# Designing a nanobody against the toxin HicA

The target is HicA, the toxin of a bacterial toxin-antitoxin pair. Its binding site spans a helix, the neighbouring strands and the loops around them.

Target sequence: MTSFKPKEVVKILRKLGFTEKRQKGSHLIMYNPNSNITIPVPMHSKDLKKGLLKGIIKDAESTEKEFLKLK

Starting nanobody (VHH), 124 residues: DVQLVESGGGLVQPGGSLRLSCAYSGSISRPSIVDWYRQAPGKERELVAGILFYGYFGADSTNYADSVKGRFTISRDSAKNTVYLQMNSLKPEDTAVYYCNADVFRGGRIDEYWGQGTQVTVSS

This is the structural model for those sequences.
């Protein structure tokens, strides 16, 4: 799986309809009002761990292919 | 609902170690964030360490305040419904009431829970 940085993940989530809801500590909480889905993104990491990224992709109801396309 | 109970605080000499536990009752759905905060007398509550865990991929993301990095380790044991804070090389400046805080994500709603706190005193 290709590595993604936190800011790249936030940008992709924005393209998928997520907006910033709030920040808690080092986590940015993203929310999609159309799907009613909330995703915390850890902003403290240089690259997101593969397992964490897979969880985010799944919760966003997306795919790795779509994330790569939107990168 | 979710209740958080901290334990493991106490009096320890500088350079010593303590392990704090945050036991939670009920289910914590994913994604979940559990943080440790501390508050010394006359100071604002500050974030010490946090953990974000995704249950189905087994991946956790951890973070630490600069003042504790390298000395403290946050971890979890989902079988025991507990988050731990291992505190090593303790300093008098670490003296505070330590609080466990959890965000539980329920679709678009975020429910926040606080424990009652556990006192840590580092004194020679």
């Amino acid at each position: 799986m290709t590595s993604f940085k936190p800011k790249e993940v936030v940008k992709i989530l924005r393209k998928l309809g997520f907006t910033e809801k709030r920040q808690k500590g080092s986590h940015l909480i993203m929310y999609n009002p159309n799907s009613n889905i909330t995703i915390p993104v850890p902003m403290h990491s240089k690259d997101l761990k593969k397992g964490l990224l897979k969880g985010i992709i799944k919760d966003a109801e997306s795919t790795e292919k779509e994330f790569l396309k939107l990168k | 609902d979710v209740q958080l109970v901290e334990s493991g605080g106490g009096l320890v000499q500088p350079g010593g170690s303590l392990r704090l536990s945050c036991a939670y009752s009920g289910s914590i759905s994913r994604p979940s964030i559990v943080d440790w905060y501390r508050q010394a007398p006359g100071k604002e509550r500050e974030l010490v360490a946090g953990i974000l865990f995704y249950g189905y991929f087994g991946a956790d993301s951890t973070n630490y305040a600069d003042s504790v990095k390298g000395r403290f380790t946050i971890s979890r044991d989902s079988a025991k419904n507990t988050v731990y804070l291992q505190m090593n090389s303790l300093k008098p400046e670490d003296t505070a009431v330590y609080y466990c805080n959890a965000d539980v994500f329920r679709g678009g709603r975020i429910d926040e829970y606080w424990g009652q706190g556990t006192q840590v005193t580092v004194s020679s």

Every complex described here is a computed model, and every binding outcome is a prediction drawn from those models. Residues are numbered sequentially along each chain, not by an antibody scheme, and mutations always refer to the binder.

At the start, the binder's CDR2 lies against the target helix around G51, L52 and G55. CDR1 reaches target H27, P40 and D59, while CDR3 meets the strands at target R22, K24, N36 and T38. Each candidate is made from the current lead, initially the starting design, and compared with it.

## The helix face and the neighbouring strands

Candidate 1. What does F57->Y in CDR2 do?

Result: Computed binding is about the same, and the current lead stays. Phenylalanine rests against target G51, K54, G55 and K58, whereas tyrosine keeps only G55 and K58. Its added hydroxyl finds no steady hydrogen-bond partner on the target.

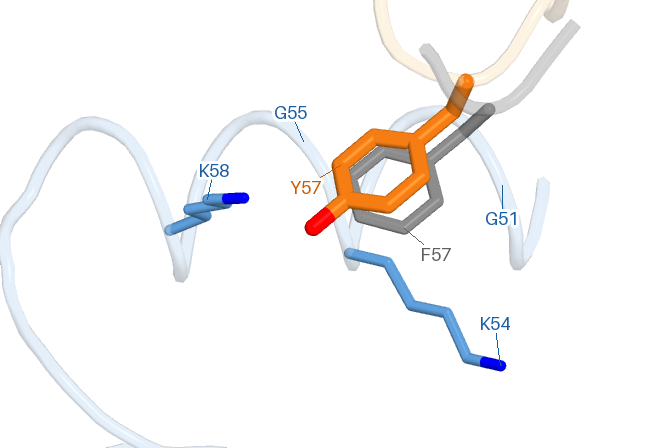
F57->Y beside target G51, K54, G55 and K58, with the old side chain gray, the new one orange and the target residues blue. Here and below, any dashes link polar atoms that lie close in one sampled model; the text goes by what most predictions agree on, which may be fewer bonds.

Candidate 2. How do L52->F in CDR2 and G107->L in CDR3 fare together?

Result: The candidate is predicted to bind worse and is set aside. In the current lead, binder L52 nestles against target H27, P40 and P42, and the G107 backbone hydrogen-bonds to target T38. The candidate cannot be placed reliably on the target. Extra bulk at either position could be responsible.

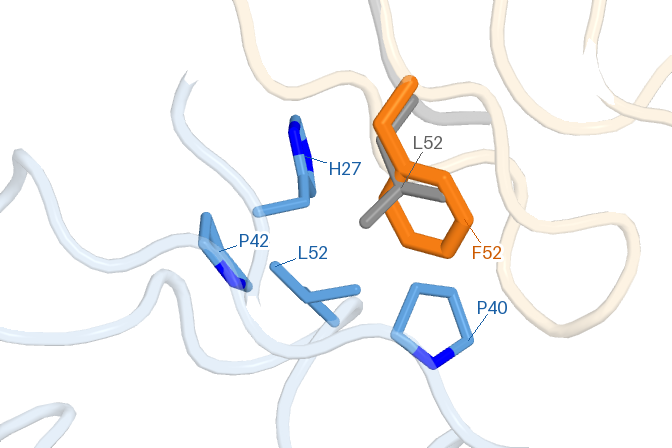
Binder L52->F with target H27, P40, P42 and L52.

Candidate 3. What follows from I110->R and E112->Q, both in CDR3?

Result: Computed binding goes down sharply, so neither mutation is kept. I110 originally leans on target T38, and E112 grazes target K24. The new binding position is uncertain. Adding a positive charge and removing a negative one may be unfavourable near target R22 and K24.

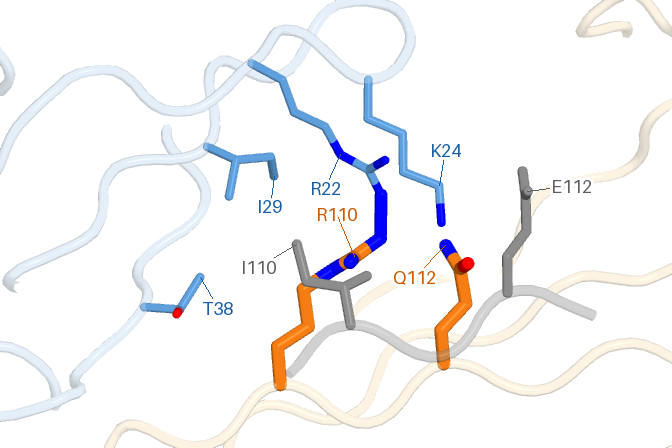
I110->R and E112->Q with target R22, K24, I29 and T38.

Candidate 4. Does Y54->W in CDR2 change the prediction?

Result: The candidate is predicted to bind about as well, and tyrosine stays. Y54 touches target L52 and G55. The larger tryptophan also reaches target P40, I56 and D59, hydrogen-bonding to that aspartate. There is evidently room for the ring in the model, but the wider contact brings no clear gain.

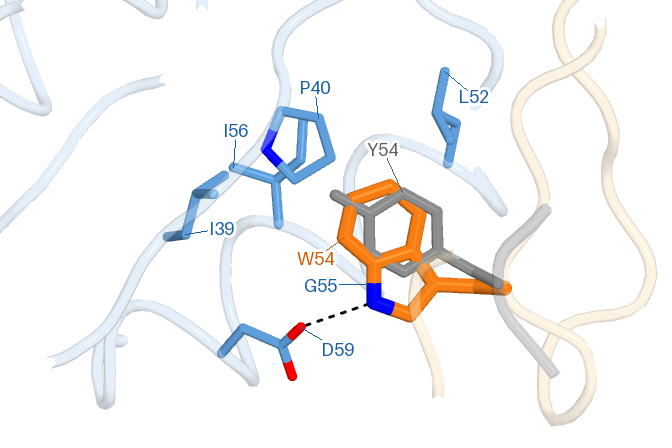
Y54->W among target P40, L52, G55, I56 and D59.

Candidate 5. What happens with I33->Q in CDR1 and Y54->H in CDR2?

Result: This is a far poorer predicted binder, and it is dropped. In the current lead, I33 lies against target H27, and Y54 against target L52 and G55. Both replacements are more polar and may suit these surfaces less well, but the model settles on no dependable arrangement that would show this.

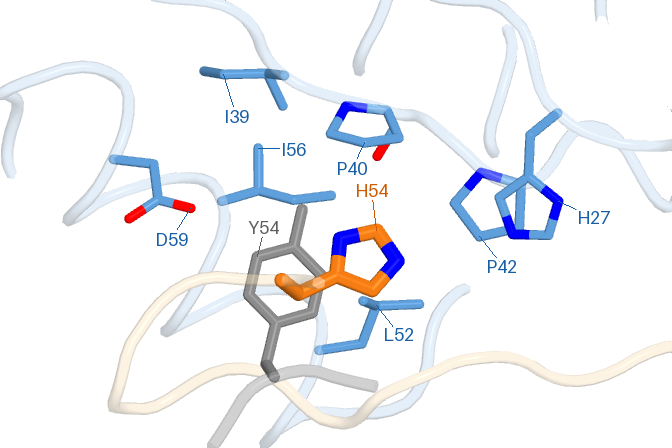
Y54->H with target H27, P40, L52, I56 and D59.

Candidate 6. What is the effect of Y54->G in CDR2 with D103->Q in CDR3?

Result: Computed binding goes down, leaving the current lead in place. Glycine removes the ring that meets target L52 and G55. Glutamine removes the charge behind D103's salt bridges to target R22 and K24. Either loss could matter, and the candidate's own contacts are too uncertain to interpret.

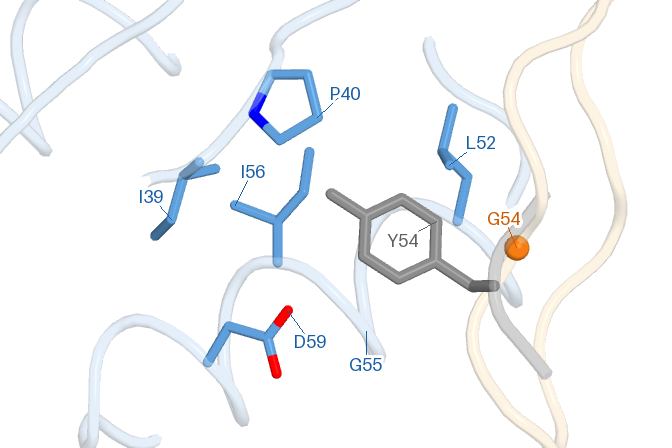
Y54->G laid onto the earlier design's pose, with target P40, L52, G55 and I56.

## Along the helix, from target K49 to D59

Candidate 7. How does the design respond to R30->K in CDR1 and E112->Q in CDR3?

Result: Predicted binding is essentially unchanged, and the pair is not adopted. R30's salt bridge to target D59 disappears, with lysine making no lasting contact. Position 112 still only brushes target K24, and binder I110 loses its contact with target T38. Since E112->Q is tolerated here, I110->R becomes the likelier cause of candidate 3's decline.

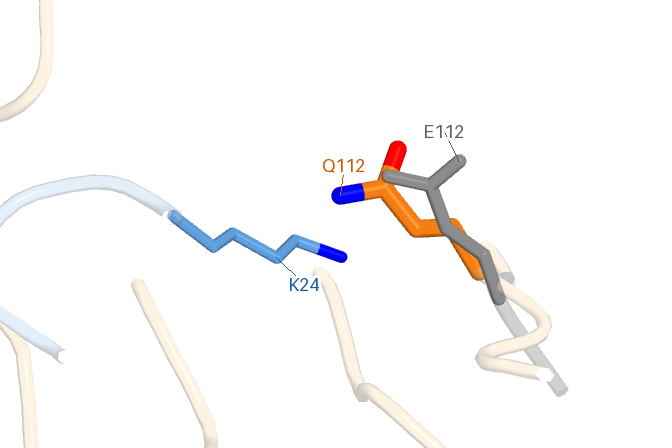
E112->Q beside target K24.

Candidate 8. What does F57->L in CDR2 bring?

Result: Computed binding holds level, and the current lead stands. Leucine keeps none of phenylalanine's steady contacts with target G51, K54, G55 and K58. This suggests that the ring contributes less than its position against the helix would imply.

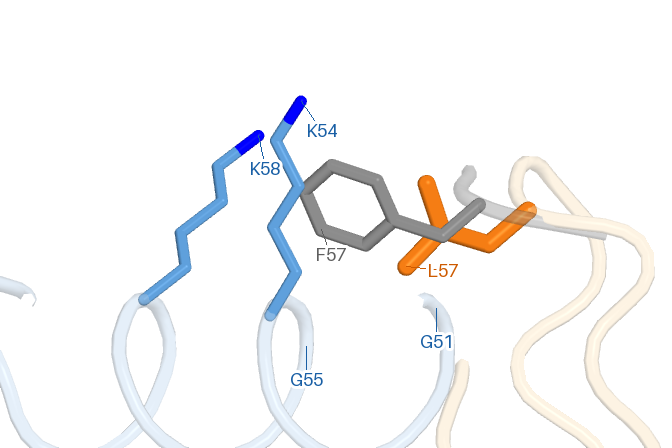
F57->L beside target G51, K54, G55 and K58.

Candidate 9. What if F57->Y is combined with A59->D, also in CDR2?

Result: The candidate is predicted to bind better and becomes the current lead, with both mutations carried forward. Y57 lies along target G51, K54 and G55, giving up K58. Binder D59 retains alanine's contacts with target G51 and L52, adds K49, and hydrogen-bonds to the G51 backbone.

Because F57->Y alone makes little difference, the aspartate probably supplies the gain. A short, negatively charged side chain suits the start of a helix, where backbone NH groups are exposed, and the nearby target K49 may add attraction.

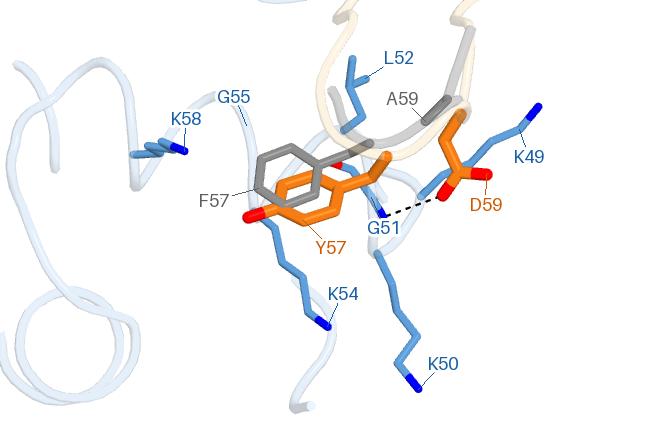
F57->Y and A59->D with target K49, G51, L52, K54 and G55.

Candidate 10. How do Y54->W in CDR2 and R109->G in CDR3 perform?

Result: This is a comparable predicted binder, so neither mutation is retained. In the current lead, Y54 contacts target P40, L52, G55 and I56 and hydrogen-bonds to the P40 backbone. Tryptophan covers the same residues and target D59, bonding to that aspartate instead, which may be an even trade. Position 109 stays peripheral, skimming target K21 before and T38 after, while the binder's G108 backbone gains a hydrogen bond to T38.

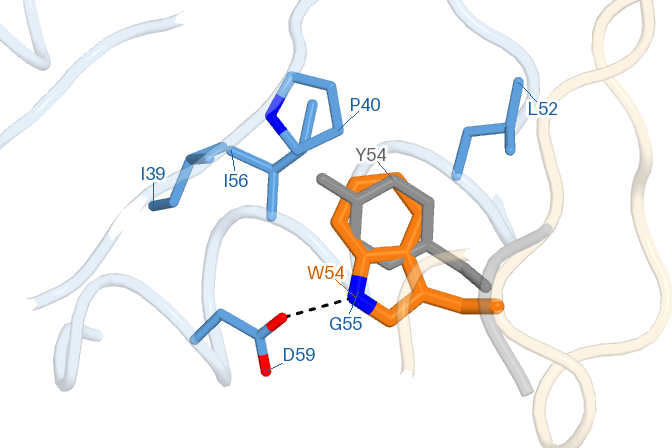
Y54->W with target P40, L52, G55, I56 and D59.

Candidate 11. What comes of D59->E in CDR2 and G108->L in CDR3?

Result: The candidate is predicted to bind worse and is discarded. Glutamate still meets target K49 and bonds to the G51 backbone, but loses target L52. L108 keeps glycine's backbone bond to target K21 and exchanges the one to N36 for packing against target Y31 and N36. Binder Y54 also loses its bond to target P40. Either larger side chain might disturb the fit.

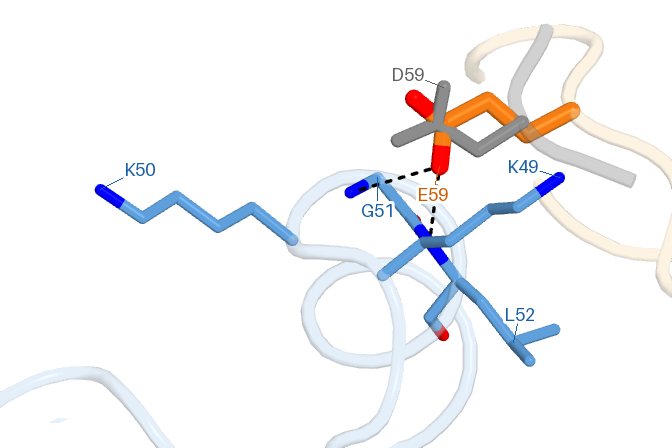
Binder D59->E with target K49, K50, G51 and L52.

Candidate 12. What happens when P31->A in CDR1 accompanies Y54->W in CDR2?

Result: Computed binding goes up greatly, and the candidate becomes the current lead. Alanine touches target P40, as proline does. W54 gives up tyrosine's bond to the P40 backbone, spreads across target P40, L52, G55, I56 and D59, and hydrogen-bonds to that aspartate and the G55 backbone. Binder R30 gains packing against target D59, although the D103 salt bridge to target R22 and the G108 bond to target K21 are lost.

Tryptophan brings no gain in candidates 4 and 10, so P31->A appears to matter, alone or in partnership. Removing the rigid proline may let the loops settle around the larger ring, but alanine is not tested separately.

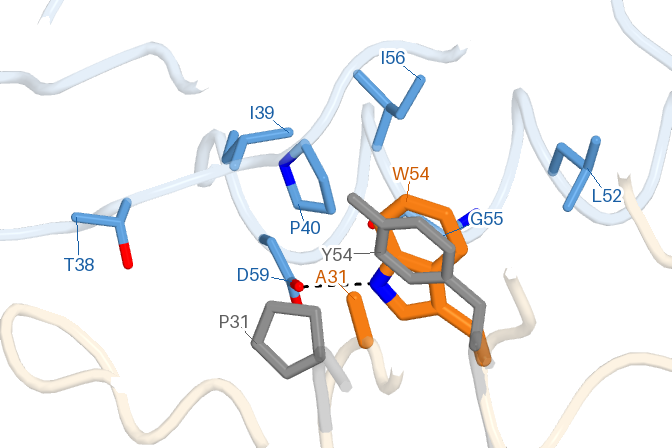
Y54->W and P31->A with target T38, P40, G55, I56 and D59.

## The strands and their junction with the helix

Candidate 13. Where do D59->T in CDR2 and I110->M in CDR3 take the design?

Result: It becomes a much poorer predicted binder, and the current lead remains. Threonine stays against target K49 and G51 but lacks aspartate's charge and its hydrogen bonds, now to the backbone of target K50 and G51. Methionine leaves target T38 and only skims R22 and K24. New contacts elsewhere, including a salt bridge from binder E112 to target K24, do not compensate. Either mutation may account for the fall.

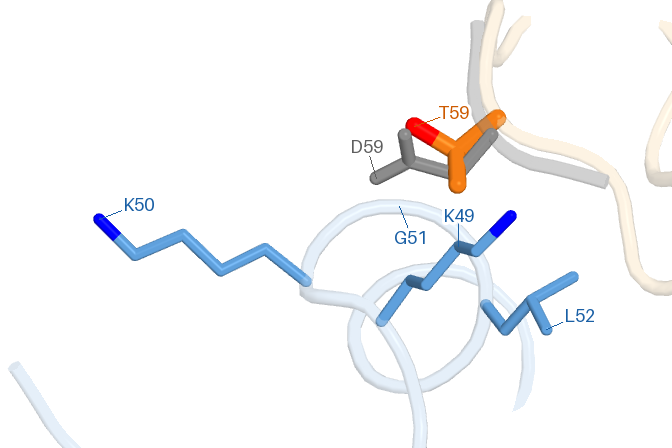
Binder D59->T with target K49, K50, G51 and L52.

Candidate 14. What do W54->Y in CDR2 and G107->V in CDR3 do?

Result: Computed binding goes down, and both are left behind. Tyrosine remains on the helix but loses tryptophan's contact with target P40 and its hydrogen bonds to target G55 and D59. In the current lead, G107 pairs backbone to backbone with target T38, whereas valine merely grazes target N36. A branched residue may hinder that pairing, though the two effects cannot be separated.

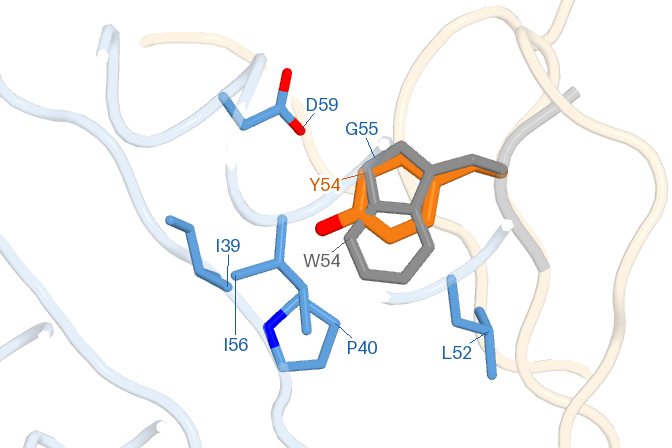
W54->Y among target P40, L52, G55, I56 and D59.

Candidate 15. How does A31->R in CDR1 fare with G107->N in CDR3?

Result: The candidate is predicted to bind far worse and is not kept. Arginine preserves the contact with target P40, adding a salt bridge to target D59 and a hydrogen bond to the T38 backbone. However, N107 loses glycine's bonds to T38, and binder W54 loses its bonds to target G55 and D59. Arginine may be competing for partners already in use, or the loss of glycine may dominate.

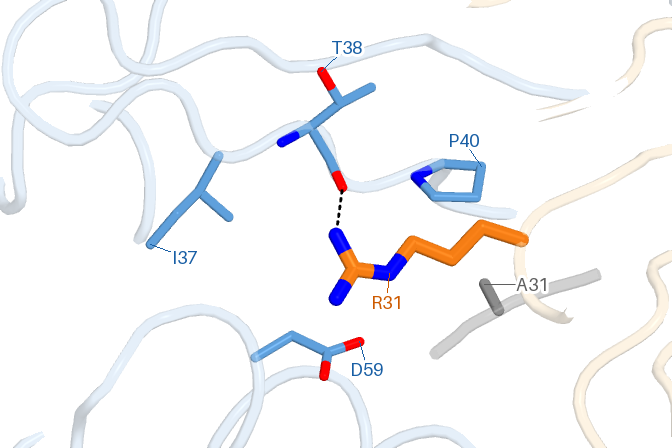
A31->R with target I37, T38, P40 and D59.

Candidate 16. What is the effect of F53->L in CDR2?

Result: Computed binding goes down steeply, so phenylalanine stays. F53 makes only glancing contact with target L52 and leucine makes no steady one, which hardly explains so large a change. Elsewhere, binder W54 loses its hydrogen bond to target D59, and G107 its backbone pairing with target T38. F53 may therefore support the shape of the binding loops.

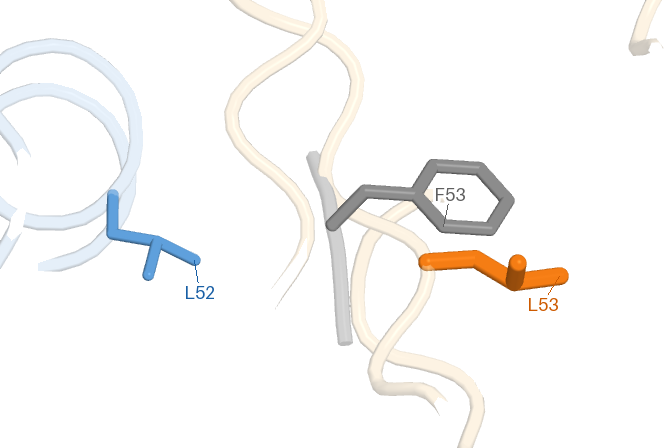
F53->L beside target L52.

Candidate 17. What results from D59->W in CDR2 and G108->A in CDR3?

Result: This is a far poorer predicted binder, and the current lead is unchanged. Tryptophan touches target K49 and G51 without aspartate's hydrogen bonds to the K50 and G51 backbone. Alanine preserves the backbone pairing with target N36 and adds packing there. The contacts point toward position 59, although neither mutation is isolated.

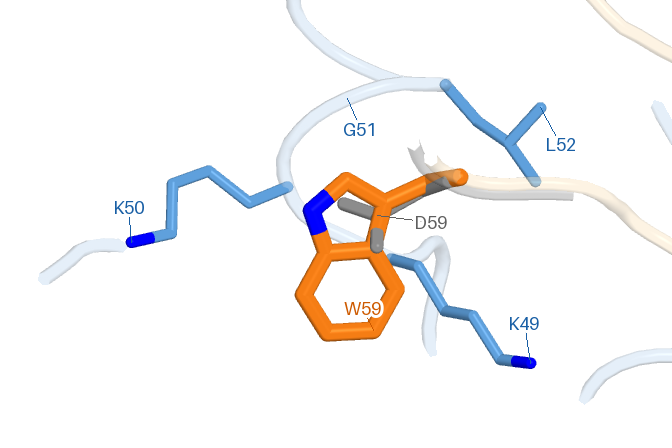
Binder D59->W with target K49, K50, G51 and L52.

Candidate 18. How does D35->T in CDR1 affect the prediction?

Result: The candidate is predicted to bind better and takes over as the current lead. D35 forms a salt bridge with target K24 in the starting design but by now only brushes it, as does threonine. Elsewhere, binder S61 gains hydrogen bonds to target H27, binder D59 regains target L52, and binder N63 loses target H44. The benefit seems indirect, perhaps a small shift in how the nanobody sits.

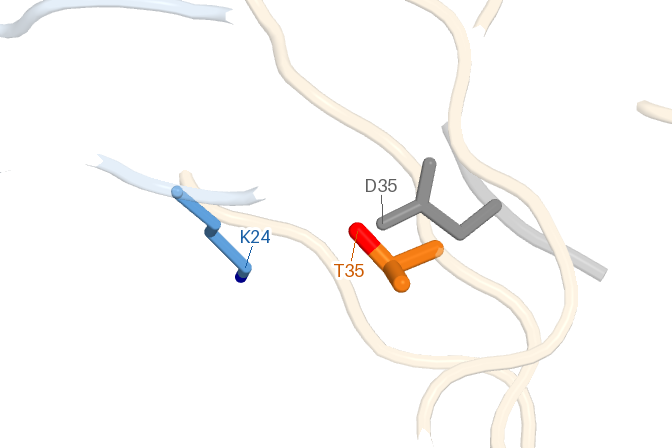
D35->T beside target K24.

## The whole interface

The best design is candidate 18, which carries P31->A, D35->T, Y54->W, F57->Y and A59->D. It is predicted to bind far better than the starting nanobody, and its interface is modelled with confidence.

Final sequence: DVQLVESGGGLVQPGGSLRLSCAYSGSISRASIVTWYRQAPGKERELVAGILFWGYYGDDSTNYADSVKGRFTISRDSAKNTVYLQMNSLKPEDTAVYYCNADVFRGGRIDEYWGQGTQVTVSS

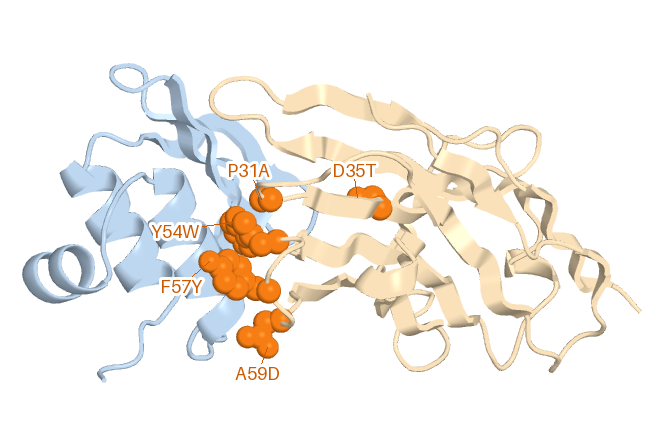
The whole final complex, with the target pale blue, the binder pale orange and the side chains that differ from the start shown as orange spheres.

On the helix side, the predictions favor aspartate at binder position 59, where it can accept backbone hydrogen bonds at the start of the target helix. They favor tryptophan at 54, spanning target P40 and the helix, when it comes with alanine at 31. Phenylalanine at 53 and threonine at 35 are preferred despite little direct contact, while position 57 accepts phenylalanine, tyrosine or leucine.

Along the strands, the favored design keeps binder G107 and G108 for backbone pairing with target T38 and N36. Hydrophobic binder residues I33, L52, F105 and I110 cover the surface formed by target H27, I29, T38 and P40, and binder D103 meets the charge of target K24.

The predictions argue against leucine at 53. They also disfavor candidates that replace either of those glycines, enlarge binder L52, put glutamine at 33 or 103, shrink 54 to histidine or glycine, or exchange binder D59 or I110. These latter cautions come from paired mutations, so each is less certain on its own.